Designing an antibody Fv against CutA

The target is the divalent-cation tolerance protein CutA: MKHRIGIGITTCPDENAALEIVESLLRSNLIACGQVEGPLKSIYRWDGRLNRETEWKVTLKFKLSNLDDLGVKMREIHPYDVPQWVAWDAEASEEYGKWVDDPTEKG

The starting Fv, with heavy (HC) and light (LC) chains each numbered sequentially: VH: EVQLVQSGAEVKKPGESLKISCKGSGYNFAKHNVGWVRQMPGKGLEWMGIIFLKIDSARYSPSFQGQVTISADKSISTAYLQWSSLKASDTAMYYCARQGGRSAALDFWGQGTLVTVSS VL: DIQMTQSPSSLSASVGDRVTITCRASQSVDDMLNWYQQKPGKAPKLLIYAASNLQSGVPSRFSGSGSGTDFTLTISSLQPEDFATYYCQQIVSSTPTFGQGTKVEVK

A model of the two together, with the target as the first chain:
Amino acid sequence: MKHRIGIGITTCPDENAALEIVESLLRSNLIACGQVEGPLKSIYRWDGRLNRETEWKVTLKFKLSNLDDLGVKMREIHPYDVPQWVAWDAEASEEYGKWVDDPTEKG
Amino acid sequence: EVQLVQSGAEVKKPGESLKISCKGSGYNFAKHNVGWVRQMPGKGLEWMGIIFLKIDSARYSPSFQGQVTISADKSISTAYLQWSSLKASDTAMYYCARQGGRSAALDFWGQGTLVTVSS
Amino acid sequence: DIQMTQSPSSLSASVGDRVTITCRASQSVDDMLNWYQQKPGKAPKLLIYAASNLQSGVPSRFSGSGSGTDFTLTISSLQPEDFATYYCQQIVSSTPTFGQGTKVEVK
């Protein structure tokens, strides 16, 4: 597997927010797909406190060259003021990676 | 200080169009979502859908998908609920409510708009 | 859709009584459950979010408990202004359904 793709993650306060973010990013052609999973427990320190919340996780697969644009769009549409946004590159199988780079191309 | 003020009661005939409004004040309207809830006479609360103001896009309960349109004009801090062709079964009280930023709860509600559809 | 069933549908009580209202979900909603109060002719008001958290400005005689499928709203000492209809709402799914309501009436 020699093809490199982008993977990004964020969390949302409810399922509708997670679904709408994925669908908005698909409409903008910034991602190939998104996966929504939840509810899950988030445990973290914020504002000097230990916080426990129920959230939904979003995992995105995207063409690596979209990373900067995707980061800007994510900040623009995300429901939180300071949202989680973590992204990295990963090896993908050649056929899958080609699809991620151009998900509208099938024939 | 957070307030949601809805447009006044409506009396309509079947087949007519209608657009009711919900104006938010006392908070950053464009950064919060607005949900719509129906209450039929003598009945409980029904979640209709929500508009994501940051995305300018709405999501609907399956029961209301294709039956209504939820929209907003951020320049006047106003959300809308709209019918293209009213039915007698649309007679109900309609509430808008703000969804909290980090909470999915509907924390502030409008006063309601009574819609009466009769032939 | 997740069905929310409240019990009882109505109850009669006197000022000073301890009132307990239950809400049962057709499947687990974790702690993603809200309680609302609606007085006749008025809009609903948020009381409890995330099963047990008291909304700002709500009197401490209100409390919520439960997780999973079974939830309880308790009014420790009923006051004249508490005669109203109470609704639970799950927010775990993309269609956040309400219970059918519990009416608390003057005995």

All structures and binding effects here are computed rather than measured, and may be mistaken.

Problem 1. HC S57, in CDR-H2, hydrogen-bonds to target E20. What does HC S57->V do?

Solution. It ranks far lower, and the starting design remains the current lead. No reliable pose emerges, but valine's inability to hydrogen-bond to the carboxylate is a plausible cause.

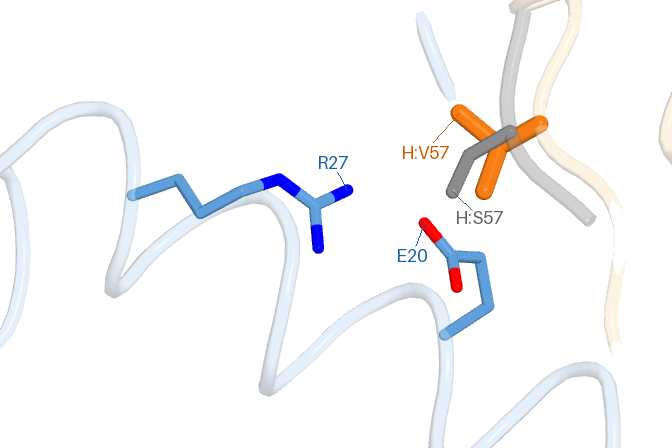
HC S57->V beside target E20 and R27, with the old side chain gray, the new one orange and target residues blue. Dashes in these pictures mark polar contacts in a single prediction; the description keeps to bonds found in a majority of the models.

Problem 2. HC R59, in CDR-H2, hydrogen-bonds to target N16, lies against N16, L19 and E20, and forms salt bridges with E20 and E23. How does HC R59->N fare?

Solution. The predicted loss is large, and the complex cannot be modelled with confidence. Short, neutral asparagine probably cannot replace arginine's reach and charge at this acidic helix.

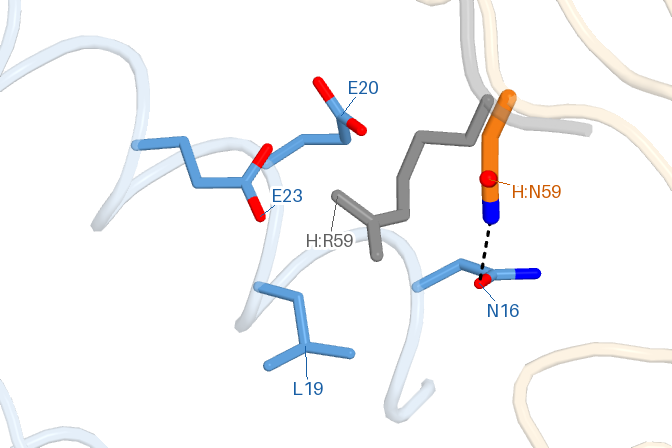
HC R59->N with target N16, L19, E20 and E23.

Problem 3. HC A104, in CDR-H3, rests against target D14. What follows from HC A104->N?

Solution. The edit is computed to be unfavorable. Asparagine keeps the contact and adds a hydrogen bond to target D14, which may not repay the cost of burying a larger polar group.

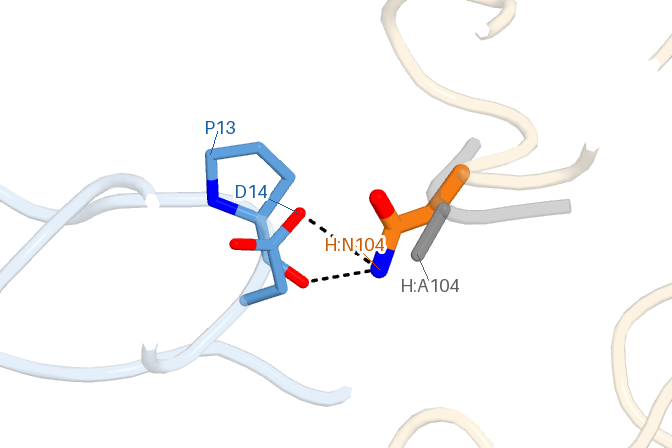
HC A104->N with target P13 and D14.

Problem 4. HC K54, in CDR-H2, touches target I77 and hydrogen-bonds to the backbone of target H78. Where does HC K54->V rank?

Solution. It ranks lower. Valine still meets target I77, but the hydrogen bond disappears, suggesting that lysine's long reach and amino tip matter.

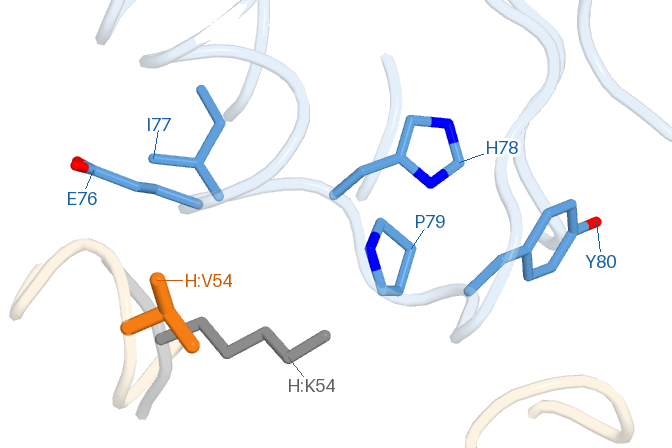
HC K54->V with target E76 through Y80.

Problem 5. LC S93, in CDR-L3, only grazes target E15. What is the effect of LC S93->N?

Solution. This is a predicted gain, and the edit joins the current lead. Asparagine brushes target E15 and N16, too lightly to explain the improvement.

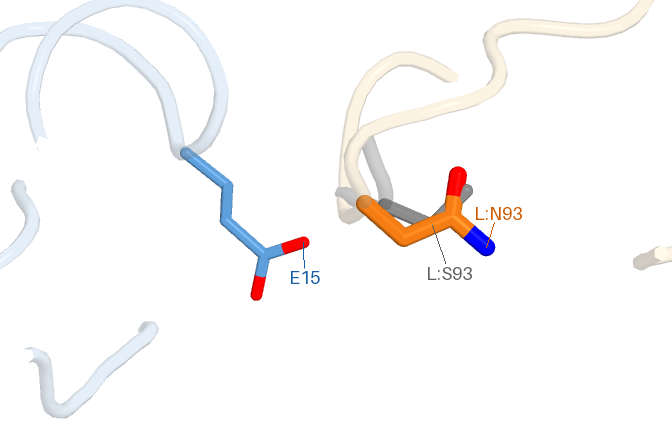
LC S93->N with target E15.

Problem 6. LC V92, in CDR-L3, sits against target P39 and W56. How does LC V92->H compare?

Solution. The variant ranks lower than the current lead. Histidine keeps target P39 but loses W56; its bulky ring may fit this nonpolar patch poorly.

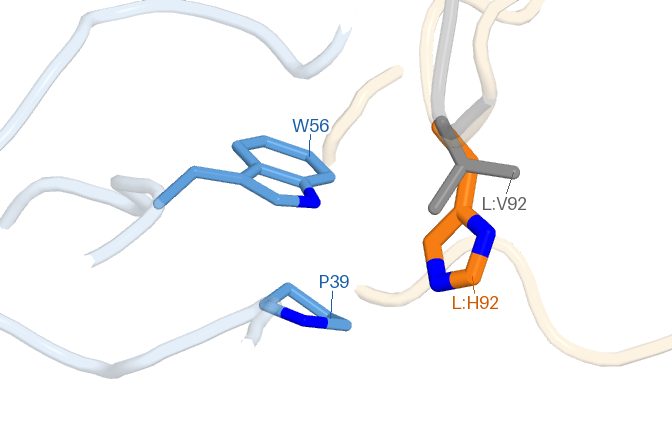
LC V92->H with target P39 and W56.

Problem 7. HC F52, in CDR-H2, covers target N16, A17 and E20. What happens with HC F52->L?

Solution. A large predicted loss follows. Leucine retains target A17 and E20 but not N16. Although HC K54 gains packing with target H78, HC Q99 loses its hydrogen bond to target D14, and LC D30 and V92 part from target P39 and W56, respectively. The aromatic ring may therefore help seat the whole Fv.

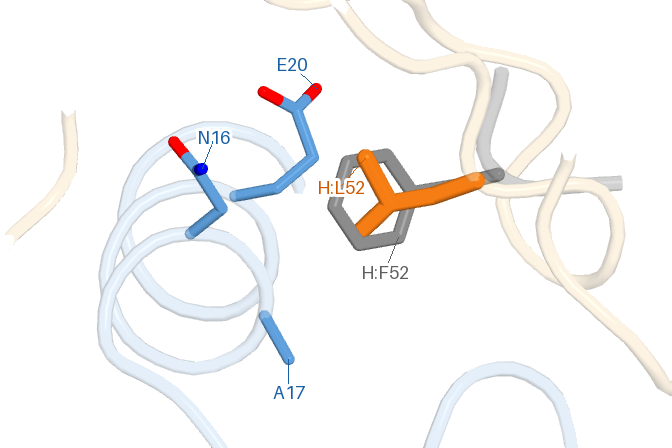
HC F52->L with target N16, A17 and E20.

Problem 8. LC P96, in CDR-L3, makes faint contact with target N16. What does LC P96->L do?

Solution. It is computed to be strongly unfavorable, with no dependable pose. So faint a contact cannot explain this; proline may instead hold the loop in shape.

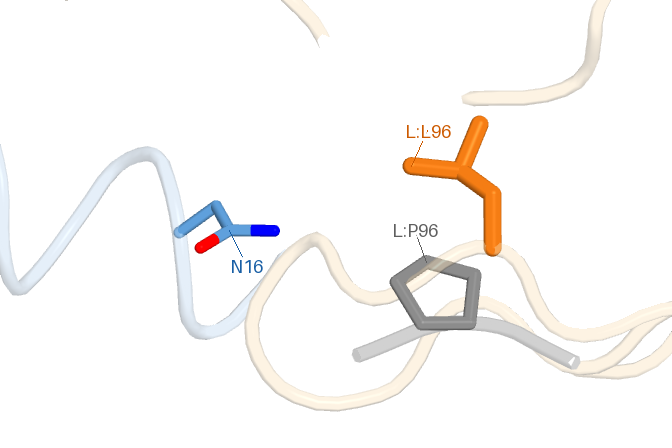
LC P96->L laid onto the earlier design's pose, with target N16.

Problem 9. HC G101, in CDR-H3, skims target P13 and Y80. How does HC G101->N fare?

Solution. It ranks higher and becomes the current lead. Asparagine lies against target P79 and hydrogen-bonds to its backbone, probably anchoring the loop where glycine has no side chain to offer.

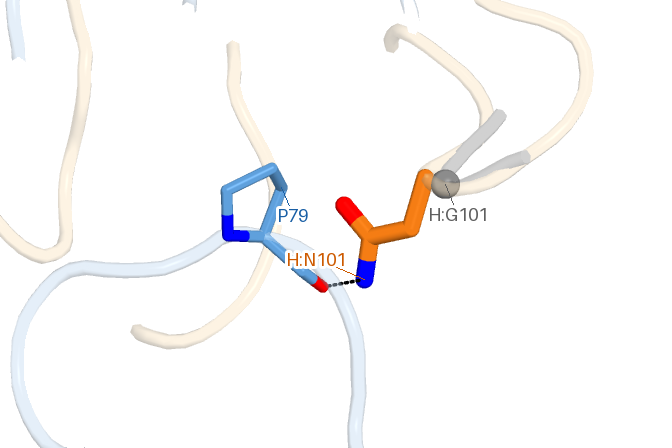
HC G101->N with target P79.

Problem 10. HC R59 engages target N16 and L19 and pairs with the charges of E20 and E23. What comes of HC R59->T?

Solution. The result is a large predicted loss. Threonine hydrogen-bonds to target N16 and touches E20, but the salt bridges and L19 contact vanish, which is the likely cause. Other contacts shift too: LC S94 trades its backbone hydrogen bond to target N16 for packing.

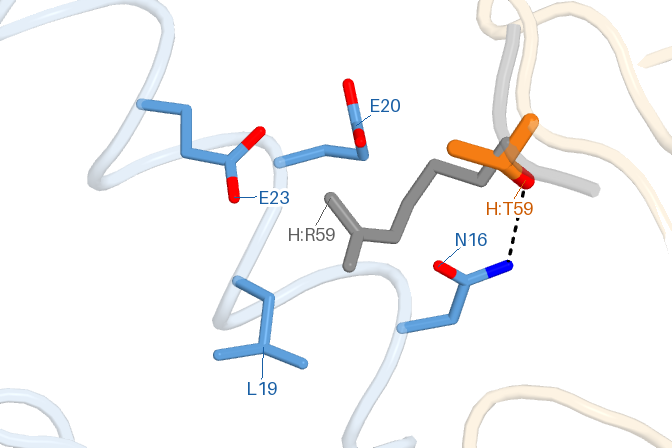
HC R59->T with target N16, L19, E20 and E23.

Problem 11. HC S57 offers its hydroxyl to target E20. Where does HC S57->H rank?

Solution. It ranks about level, so serine stays. Histidine preserves the hydrogen bond and adds packing against target E20 and R27. Together with the valine round, this suggests that the bond matters more than side-chain size.

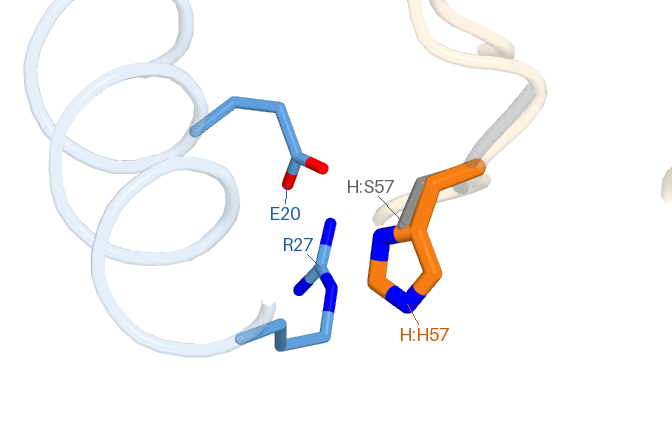
HC S57->H with target E20 and R27.

Problem 12. LC D31, in CDR-L1, forms a salt bridge with target K41 and a hydrogen bond with T54. What does LC D31->K do?

Solution. The prediction is essentially unchanged, and aspartate stays. Lysine finds no lasting contact, and salt bridges from LC D30 to target K41 and HC R102 to target E55 also go. These pairings may contribute little, perhaps because water competes for them.

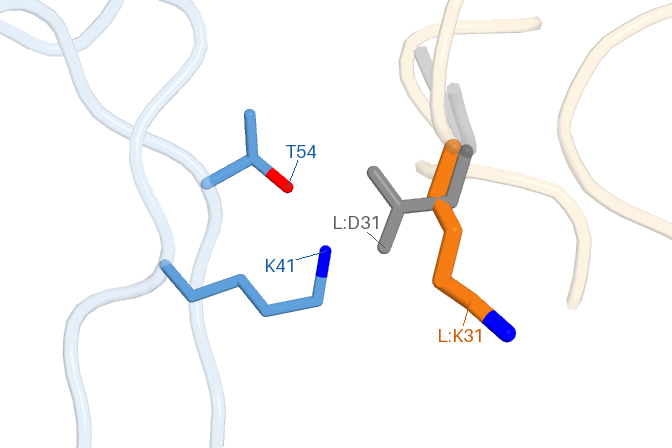
LC D31->K with target K41 and T54.

Problem 13. HC R59 spans target N16, L19, E20 and E23. How does HC R59->H compare?

Solution. Histidine is computed to be unfavorable. It keeps the hydrogen bond and packing only at target N16, while HC R102 loses target E55 and Y80. Every replacement tried at HC R59 gives up its salt bridges, pointing to a need for a long, positive side chain.

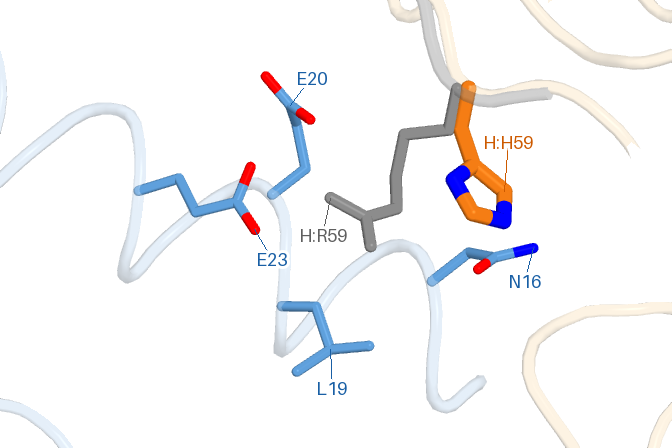
HC R59->H with target N16, L19, E20 and E23.

Problem 14. In the current lead, LC V92 leans on target P39. What follows from LC V92->E?

Solution. The ranking hardly moves, and valine is kept. Glutamate only grazes target P39 and W56, and LC D31 loses its salt bridge to target K41. Since looser packing is tolerated here, histidine's earlier predicted loss may reflect its shape more than a missing contact.

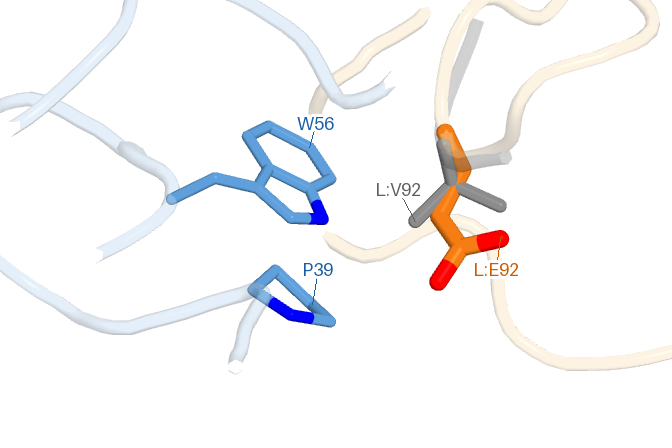
LC V92->E with target P39 and W56.

Problem 15. LC N93 lightly touches target E15. What is the effect of LC N93->Y?

Solution. Tyrosine brings a predicted loss. It touches target E15 just as lightly, so the contacts leave the difference unexplained.

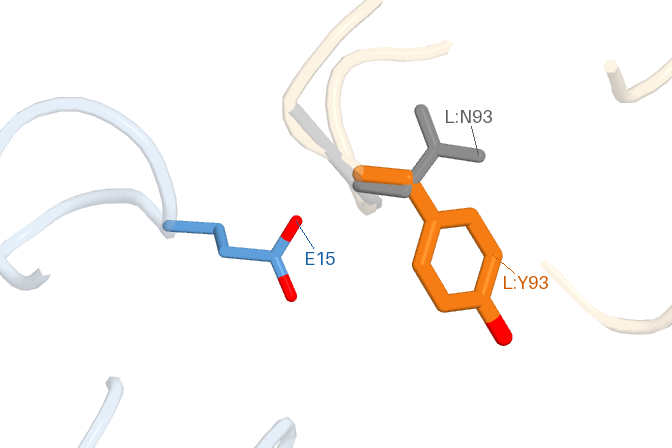
LC N93->Y with target E15.

Problem 16. HC I55, in CDR-H2, nestles against target E20, S24 and I77. How does HC I55->L fare?

Solution. The edit is computed to be roughly neutral and is not kept. Leucine holds target E20 and I77 but not S24, and HC R102 loses its salt bridge to target E55. The similarly sized side chains probably fill the space about equally well.

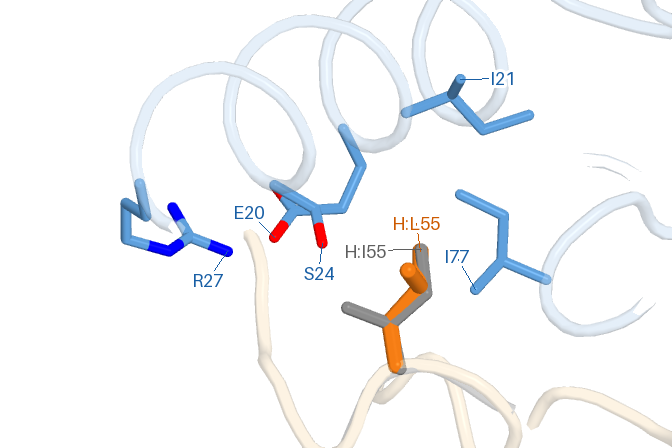
HC I55->L with target E20, I21, S24, R27 and I77.

Problem 17. HC I55 still contacts target E20, S24 and I77. Where does HC I55->M rank?

Solution. Methionine ranks higher and enters the current lead. It keeps those contacts and adds target I21, although HC R102 again loses its salt bridge to target E55. The longer, unbranched chain likely reaches further between the target's helices.

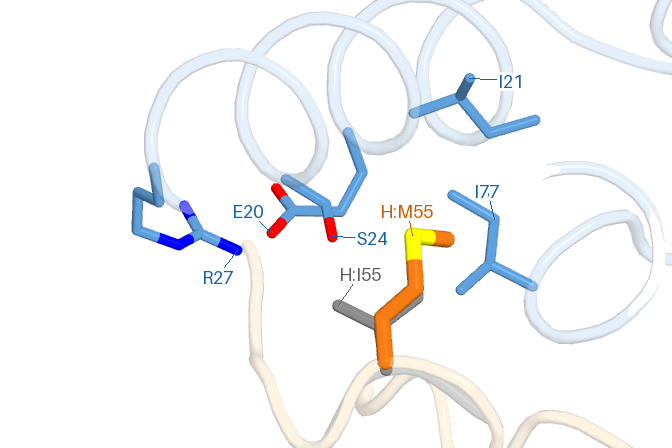
HC I55->M with target E20, I21, S24, R27 and I77.

The best design overall carries HC I55->M + HC G101->N + LC S93->N. It ranks far higher than the start, and its interface is predicted with confidence.

Its sequence: VH: EVQLVQSGAEVKKPGESLKISCKGSGYNFAKHNVGWVRQMPGKGLEWMGIIFLKMDSARYSPSFQGQVTISADKSISTAYLQWSSLKASDTAMYYCARQGNRSAALDFWGQGTLVTVSS VL: DIQMTQSPSSLSASVGDRVTITCRASQSVDDMLNWYQQKPGKAPKLLIYAASNLQSGVPSRFSGSGSGTDFTLTISSLQPEDFATYYCQQIVNSTPTFGQGTKVEVK

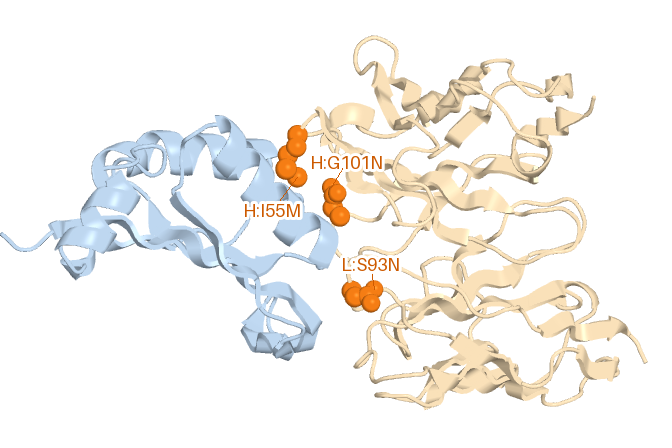
The final complex, with the target pale blue, the binder pale orange and the side chains that differ from the start as orange spheres.

The predictions favor a binder anchored by CDR-H2 on the target's acidic helix. They prefer an aromatic ring at HC 52, a hydrogen-bond donor at HC 57 for target E20, and arginine at HC 59 for target E20 and E23. Nearby, they favor a long, flexible, nonpolar side chain at HC 55 for target I21 and I77, with lysine at HC 54 and asparagine at HC 101 bonding to the target backbone at H78 and P79.

They also favor a small residue at HC 104, proline at LC 96 and, for unclear reasons, asparagine at LC 93, while tolerating the charge changes tried at LC 31 and LC 92. They weigh against bulky rings at LC 92 and LC 93, and especially against giving up the ring, hydrogen bond or positive charge that surrounds target E20.